A nanobody against ferrous iron transport protein A

The target was ferrous iron transport protein A from Bacillota, a small protein involved in bacterial iron uptake. The site combined a largely hydrophobic helical patch with neighboring strands and a polar loop.

Target sequence: MHHADTVTPENCHTHSAGGPRVPLSFVRAGKEATVQSVSGKDETKRFLGSLGLVEGAHVCVISEMNGDVIVKVKGTRVAISKSMARRVMTV

Starting nanobody: DVQLVESGGGVVQPGGSLRLSCVASGYTLGLFIMGWYRQAPGKEREKVAHIDGFGDTDYADSAKGRFTISRDESKNTVYLQMNSLRPEDTAAYYCRALHMLRAPFYWGQGTLVTVSS

Folding the sequences together gives this model.
Amino acid sequence: MHHADTVTPENCHTHSAGGPRVPLSFVRAGKEATVQSVSGKDETKRFLGSLGLVEGAHVCVISEMNGDVIVKVKGTRVAISKSMARRVMTV
Amino acid sequence: DVQLVESGGGVVQPGGSLRLSCVASGYTLGLFIMGWYRQAPGKEREKVAHIDGFGDTDYADSAKGRFTISRDESKNTVYLQMNSLRPEDTAAYYCRALHMLRAPFYWGQGTLVTVSS
Repeated sequence: MHHADTVTPENCHTHSAGGPRVPLSFVRAGKEATVQSVSGKDETKRFLGSLGLVEGAHVCVISEMNGDVIVKVKGTRVAISKSMARRVMTV
Repeated sequence: DVQLVESGGGVVQPGGSLRLSCVASGYTLGLFIMGWYRQAPGKEREKVAHIDGFGDTDYADSAKGRFTISRDESKNTVYLQMNSLRPEDTAAYYCRALHMLRAPFYWGQGTLVTVSS
């Protein structure tokens, strides 16, 4: 149970269109991003898509845990490894 | 119900090697980011190594070049090969499973590693 990170999923900061395109791994806790694309082989894209990480999805970064990123997508918490987060481009 | 059982700990001299095993039951490894953590007396639990469902790994600086995390899907087991062990590696070692959906955490009970002359 982590109490030190009190960033709540419903209070992510929204960005206007026109921000820089960055991998999800660069999005700081408390920030919302929109998935632009997912790189990699078809099986990787299908797997990440099954977690809700598809083009156009709104993603709220809740916390970073020892290199892994915990995000909220479609109201559900999803854990993304450091490697997987680099494959998700966001704006 | 997810259960993780570590084994392979013991007493070893500096420079020695140990291979830790974490056998998982109640699930398959593919939806989990698996990890090894350690806790020395009086210290906080710290990351040693992670491995995800695609086999991609991430290591703490203290482990790079000496430790290797791997997985064997047929045995539902995650390994930590520890080489060139040092006294500062003495700790309880824990297996952690982080489910990618909803992100629940599961811990094993730990296996003790003692590195002493």

All structures and effects on binding were computed, and none was tested experimentally. Numbering runs sequentially along each chain, without an antibody scheme. Substitutions were always in the binder, and the partners named for them belong to the target. Each variant was built on and compared with the reference, the best design up to that point.

The first variant combined Leu101Phe and Arg102Asn in CDR3, where Leu101 lay against target Leu51 and Arg102 made a main-chain hydrogen bond with target Arg77. With these substitutions, engagement was predicted to be enhanced, and the variant became the reference. Both contacts persisted. The aromatic ring may have covered Leu51 better, though either substitution could have been responsible.

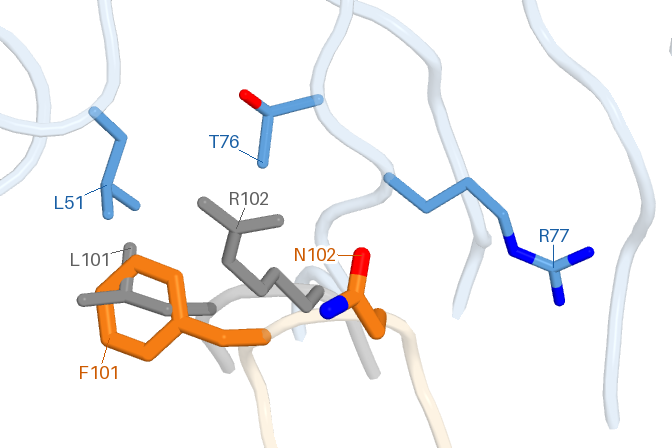
Leu101Phe and Arg102Asn near target Leu51 and Arg77, with old side chains gray, new ones orange and target residues blue. The close-ups each come from a single predicted structure, whose polar contacts are dashed; the discussion ignores those that don't recur across predictions.

Met100Ala shortened a CDR3 side chain that touched target Phe47 and Met84 while its backbone bonded to that of Ala79. In silico this looked like a severe downgrade, and it was dropped. No reliable pose emerged, suggesting that this reference depended on the methionine reaching into the hydrophobic patch.

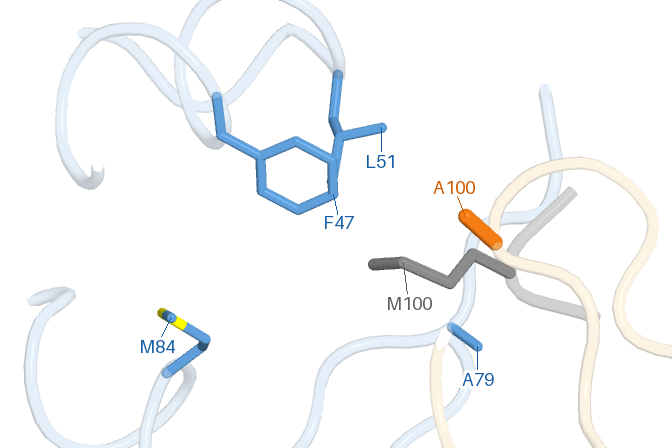
Met100Ala with target Phe47, Leu51, Ala79 and Met84.

Met100Ala was then paired with Asp58Glu, which lengthened a CDR2 side chain salt-bridged to target Lys82. The predicted outcome was a steep decline, and the reference stood. The binder could not be placed with confidence, a result that removing the methionine had already produced by itself.

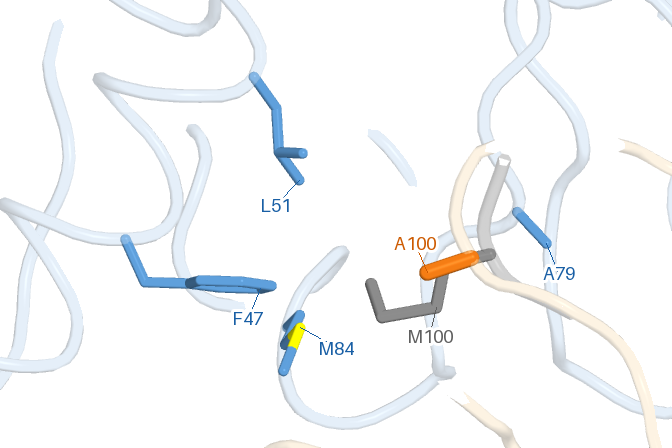
Met100Ala near target Phe47 and Met84, with the variant laid onto the reference pose.

Leu98Phe and Asn102Tyr put rings into CDR3, where Leu98 rested on target Ala79 and Asn102 bonded to the Arg77 backbone. Engagement was expected to be badly impaired, so neither was kept. There was no dependable pose to inspect, though a bulkier residue at 98 might have crowded the target strand.

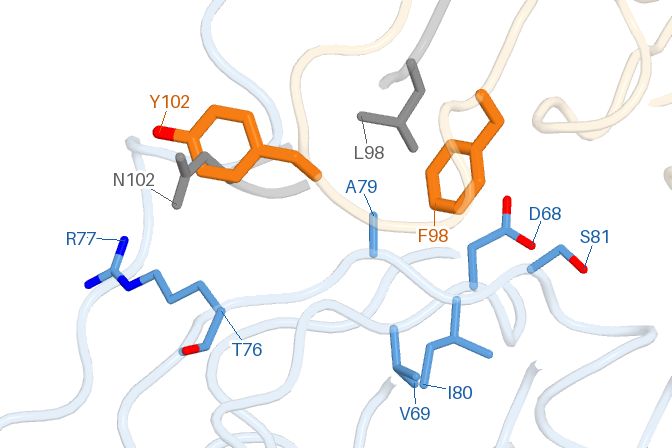
Leu98Phe and Asn102Tyr with target Asp68, Arg77 and Ala79.

Phe54Leu in CDR2 came with Met100Ala. Both original residues touched target Phe47 and Met84, and Phe54 also reached Glu43. The calculation showed a large downgrade, and the reference was retained. Leu54 met Thr44, Phe47 and Met84, but Ala100 kept only its backbone bond, and binder Asp58 lost its salt bridge to Lys82. The missing methionine packing seemed the likeliest cause.

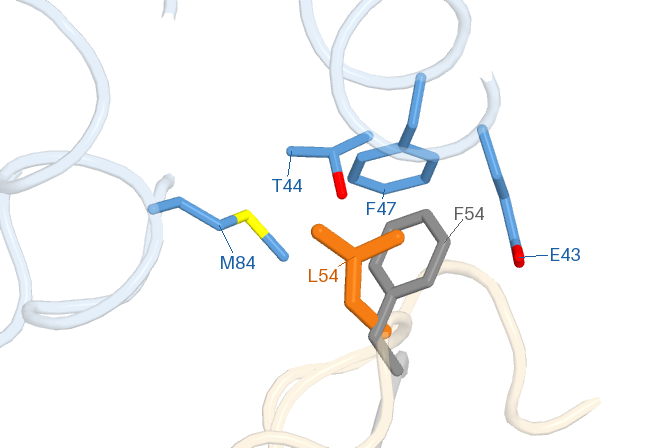
Phe54Leu with target Glu43, Thr44, Phe47 and Met84.

Phe54Leu was next combined with Phe105Val, which removed a CDR3 ring lying on target Met65. Predicted binding improved, and both were carried forward. Leu54 again exchanged Glu43 for Thr44, Val105 only grazed Met65, and binder Leu98 gained contact with Asp68. Smaller side chains may have let the loops settle better, but neither substitution was tested alone.

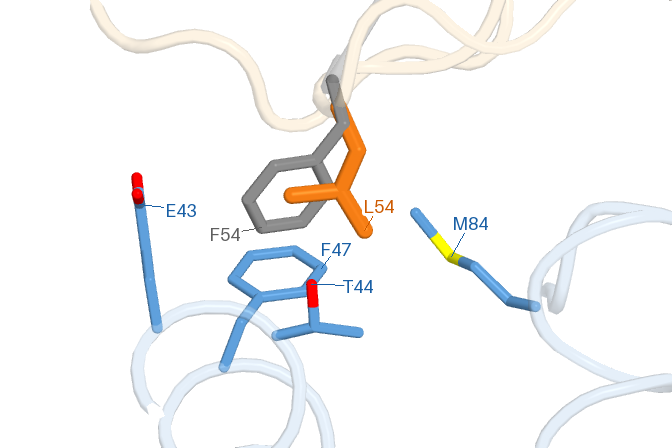
Phe54Leu beside target Glu43, Thr44, Phe47 and Met84.

His50Arg and Met100Ile altered two parts of the interface. Binder His50, in CDR2, touched target Asn66 and hydrogen-bonded to Asp68, while Met100 lay on Phe47 and Met84. Modeled engagement was greatly impaired, and the pair was discarded. Arg50 formed a salt bridge with Asp68 and bonded to the Asn66 backbone, but binder Tyr37 and Lys47 lost their hydrogen bonds to Asn66. Ile100 traded Met84 for Leu51, and binder Phe101 gained Val78. The new contacts apparently did not repay those displaced.

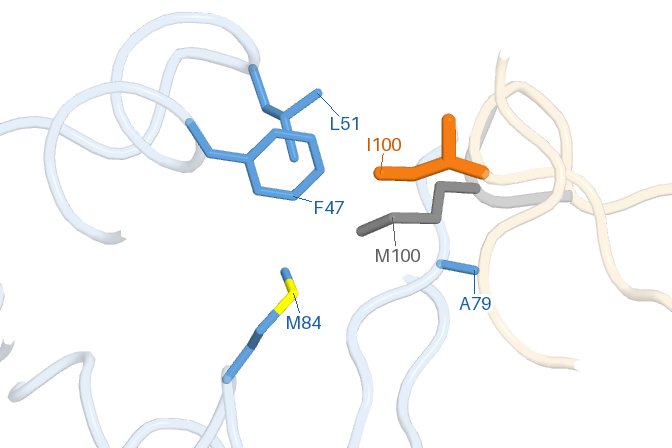
Met100Ile with target Phe47, Leu51, Ala79 and Met84.

Thr28Ser, Leu54Phe and Met100Gln came together. Thr28 in CDR1 had no stable partner, whereas Leu54 and Met100 shared target Phe47 and Met84. In silico this was a downgrade, and the reference held. Phe54 recovered its earlier contacts, and Gln100 kept Phe47 and added a hydrogen bond to the Ala79 backbone, but lost Met84. A polar amide may have suited the patch less well, although the restored ring could also have contributed.

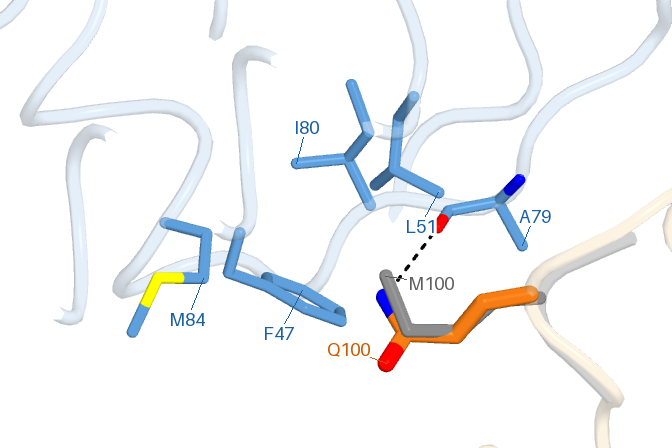
Met100Gln with target Phe47, Ala79 and Met84.

Ile33Leu and Asp56Gly then accompanied Leu54Phe. Ile33 in CDR1 lay across target Asp68, Ala79, Ile80 and Ser81, and Asp56 in CDR2 made a hydrogen bond to Ser83 and a salt bridge to Arg87. Predicted binding fell sharply, so none was adopted. The pose was uncertain. Glycine could not supply the aspartate's polar contacts, which was one plausible cost among several.

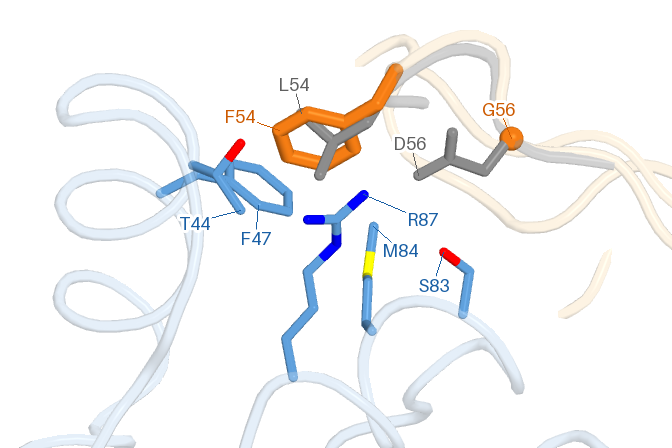
Leu54Phe and Asp56Gly near target Phe47, Ser83 and Arg87, with the variant laid onto the reference pose.

Gly53Pro replaced a CDR2 residue that only brushed target Met84. With proline, engagement was predicted to be enhanced, and this became the reference. Pro53 sat against Phe47, while binder Met100 gained Ile80, Phe101 gained Val78 and Ile33 lost Ala79. The ring added hydrophobic surface, but simply replacing a flexible glycine may have helped by steadying the loop.

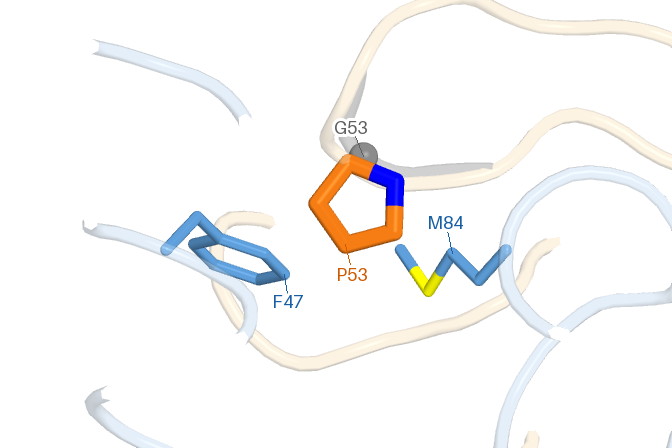
Gly53Pro with target Phe47 and Met84.

Asp58Glu, Met100Ala and Asn102Thr followed. Asp58 now only skimmed target Asn66 and Lys82, Met100 touched Phe47, Ile80 and Met84, and Asn102 held its backbone bond to Arg77. Computationally this looked like a major downgrade, and it was set aside. No convincing complex formed, plausibly because this reference also relied on the methionine.

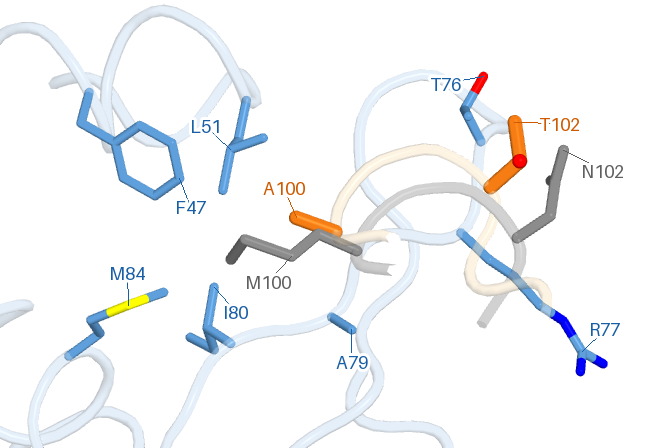
Met100Ala and Asn102Thr with target Phe47, Arg77, Ile80 and Met84.

Thr28Ser, Asp58Leu and Pro104Glu changed the periphery. Asp58 lay at the fringe of target Asn66 and Lys82, and neither Thr28 nor CDR3 Pro104 had a consistent partner. The predicted outcome was an improvement, and all three entered the reference. Leu58 grazed Asn66 and Gly67, while the other two still made no lasting contact. Elsewhere in the binder, Lys47 gained a salt bridge to Asp68, His50 reached Gly67 and Met100 reached Leu51. In exchange, binder Leu31 left Phe47, Ile33 left Asp68 and Tyr37 lost its hydrogen bond to Asn66. The benefit may therefore have come indirectly, through a reseating of the interface.

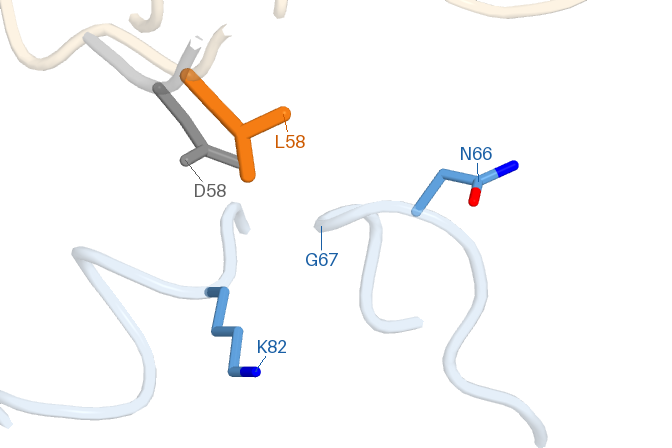
Asp58Leu with target Asn66, Gly67 and Lys82.

Gly30Ser in CDR1 was paired with Met100Ala. Gly30 scarcely met target Phe47, whereas Met100 now touched Phe47, Leu51, Ala79, Ile80 and Met84. Engagement was expected to be roughly preserved, and the reference stayed. Ser30 remained marginal and Ala100 kept only its backbone bond, but binder Phe101 reached Phe47 and Leu98 reached Ile70. These neighbors may have compensated for the methionine, though whether Ser30 or the accumulated substitutions allowed this was unclear.

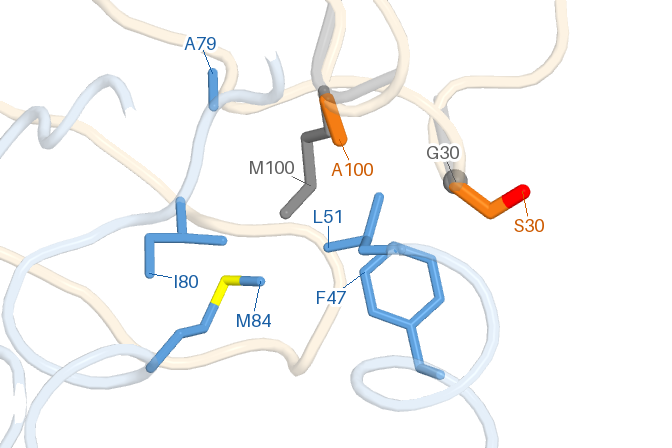
Met100Ala and Gly30Ser with target Phe47, Leu51, Ala79 and Met84.

Ile33Tyr, Leu54Gln and Met100Val all changed packing residues. Ile33 lay on target Ile80 and Ser81, Leu54 on Met84, and Met100 across the hydrophobic patch. In silico the downgrade was severe, and none was kept. Without a trustworthy pose, the effects of added bulk, added polarity and shorter reach could not be separated.

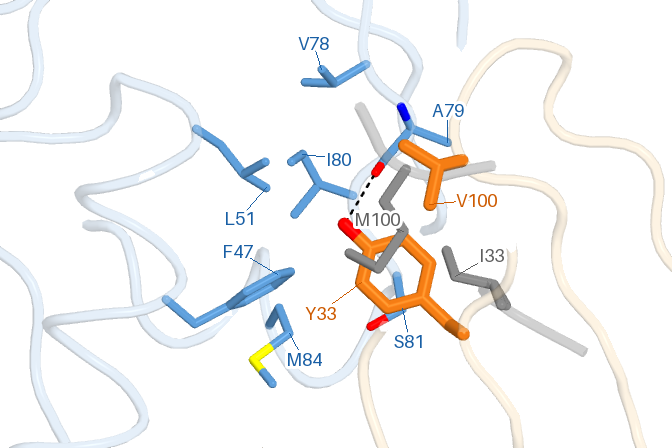
Ile33Tyr and Met100Val with target Phe47, Ile80, Ser81 and Met84.

Val105Asp placed a charge at a CDR3 position with no persistent target contact. Predicted binding declined greatly, and valine was retained. Asp105 had no steady partner either, so the contacts did not explain the result. A second carboxylate beside binder Glu104 might have disturbed the loop.

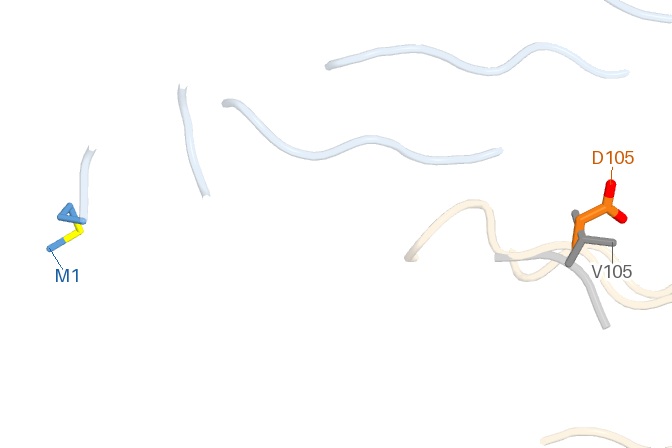
Val105Asp with target Met1.

Pro53Ser removed the ring resting on target Phe47 and Met84. Modeled engagement was essentially preserved, and the reference kept proline. Ser53 touched both residues only lightly, while binder Phe101 gained Phe47. That contact may have offset the loss, and serine, being less flexible than glycine, may also have restrained the loop enough.

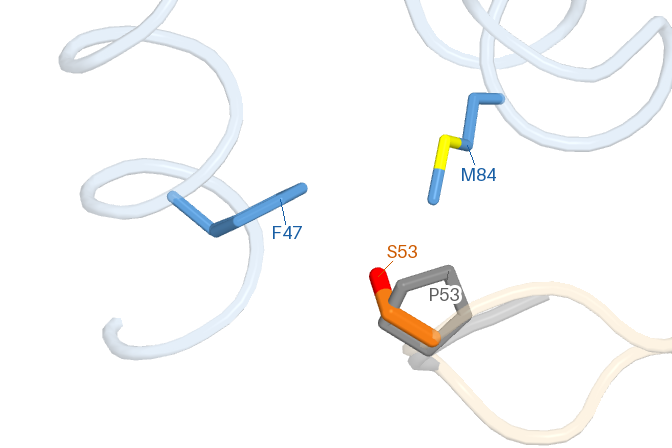
Pro53Ser with target Phe47 and Met84.

Asp56Lys, Leu98Ile and Ala103Arg were made together. Asp56 engaged target Ser83 and Arg87, Leu98 touched Asp68 and Ala79, and Ala103 in CDR3 lay against Ile70 and Arg77. The calculation indicated a large downgrade, leaving the reference unchanged. No clear pose was found. New positive charges facing Arg87 and Arg77 could have been repulsive, and branching at 98 may have added strain.

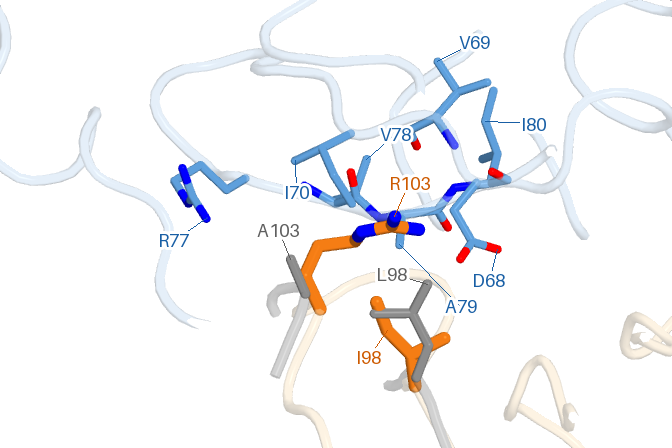
Ala103Arg and Leu98Ile near target Asp68, Ile70, Arg77 and Ala79, with the variant laid onto the reference pose.

His50Asn, Leu98Tyr and Phe101Leu changed residues lying, respectively, on target Gly67, on Asp68 and Ala79, and on Ser50 and Leu51. The predicted outcome was a steep decline, and the variant was dropped. Its placement was unreliable. A ring at 98 may again have been too large, though the other substitutions also removed packing surface.

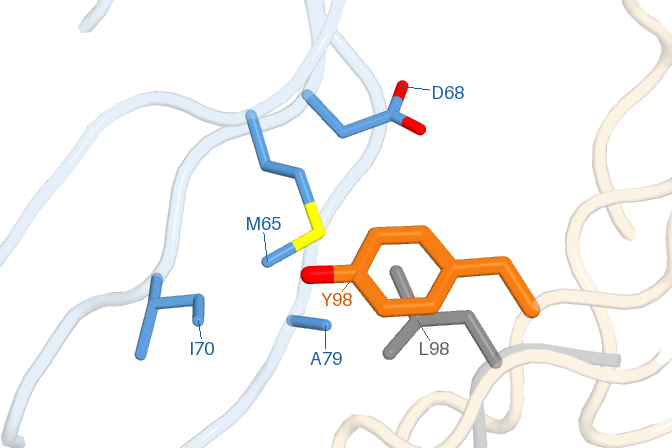
Leu98Tyr with target Met65, Asp68, Ile70 and Ala79.

Leu54Tyr, Leu98Thr and Asn102Arg replaced the leucine on target Met84, the leucine on Asp68 and Ala79, and an asparagine that by now only brushed Arg77. Engagement was predicted to be severely impaired, and none was adopted. The pose was again unresolved. Threonine might have filled the space at 98 poorly, but its effect was not isolated.

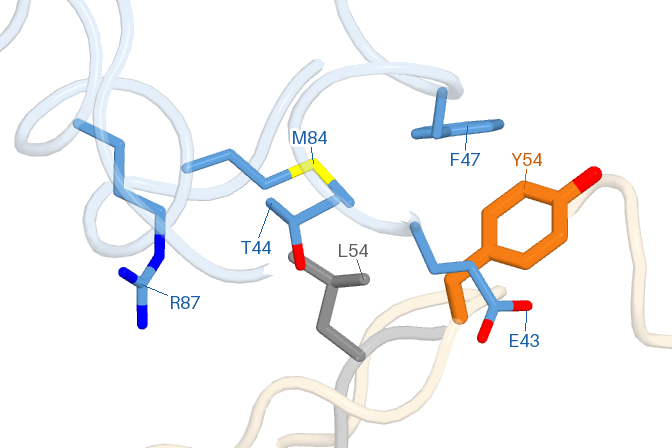
Leu54Tyr with target Thr44, Phe47, Met84 and Arg87.

The best design overall carried Thr28Ser, Gly53Pro, Phe54Leu, Asp58Leu, Leu101Phe, Arg102Asn, Pro104Glu and Phe105Val. Its interface was modeled with confidence, and its predicted binding was far better than that of the starting nanobody.

Final sequence: DVQLVESGGGVVQPGGSLRLSCVASGYSLGLFIMGWYRQAPGKEREKVAHIDPLGDTLYADSAKGRFTISRDESKNTVYLQMNSLRPEDTAAYYCRALHMFNAEVYWGQGTLVTVSS

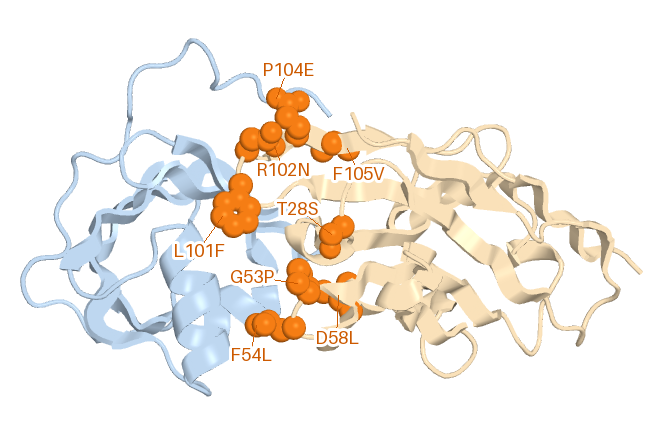
The final complex, with the target pale blue, the binder pale orange and side chains that differ from the start as orange spheres.

Taken together, the predictions favored hydrophobic cover over target Phe47, Leu51 and Met84, supplied by binder Pro53, Leu54, Met100 and Phe101. Serine served about as well at 53. Long, flexible methionine was the safest choice at 100, where the backbone also paired with target Ala79, and alanine was tolerated only in a variant whose neighboring residues made extra contacts. Against the target strands, the favored binder residues were aliphatic Ile33 and Leu98 and small Ala103.

Around that core, the predictions favored complementary polar groups: binder Lys47 and Arg96 at target Asp68, Asp52 at target Ser81, and Asp56 at target Ser83 and Arg87, with binder His50 retained beside target Gly67. They argued directly against aspartate at 105. They also discouraged rings at 33 or 98, replacing His50 or Asp56, and placing positive charges opposite the target's arginines, although those cautions rested on variants with several substitutions at once.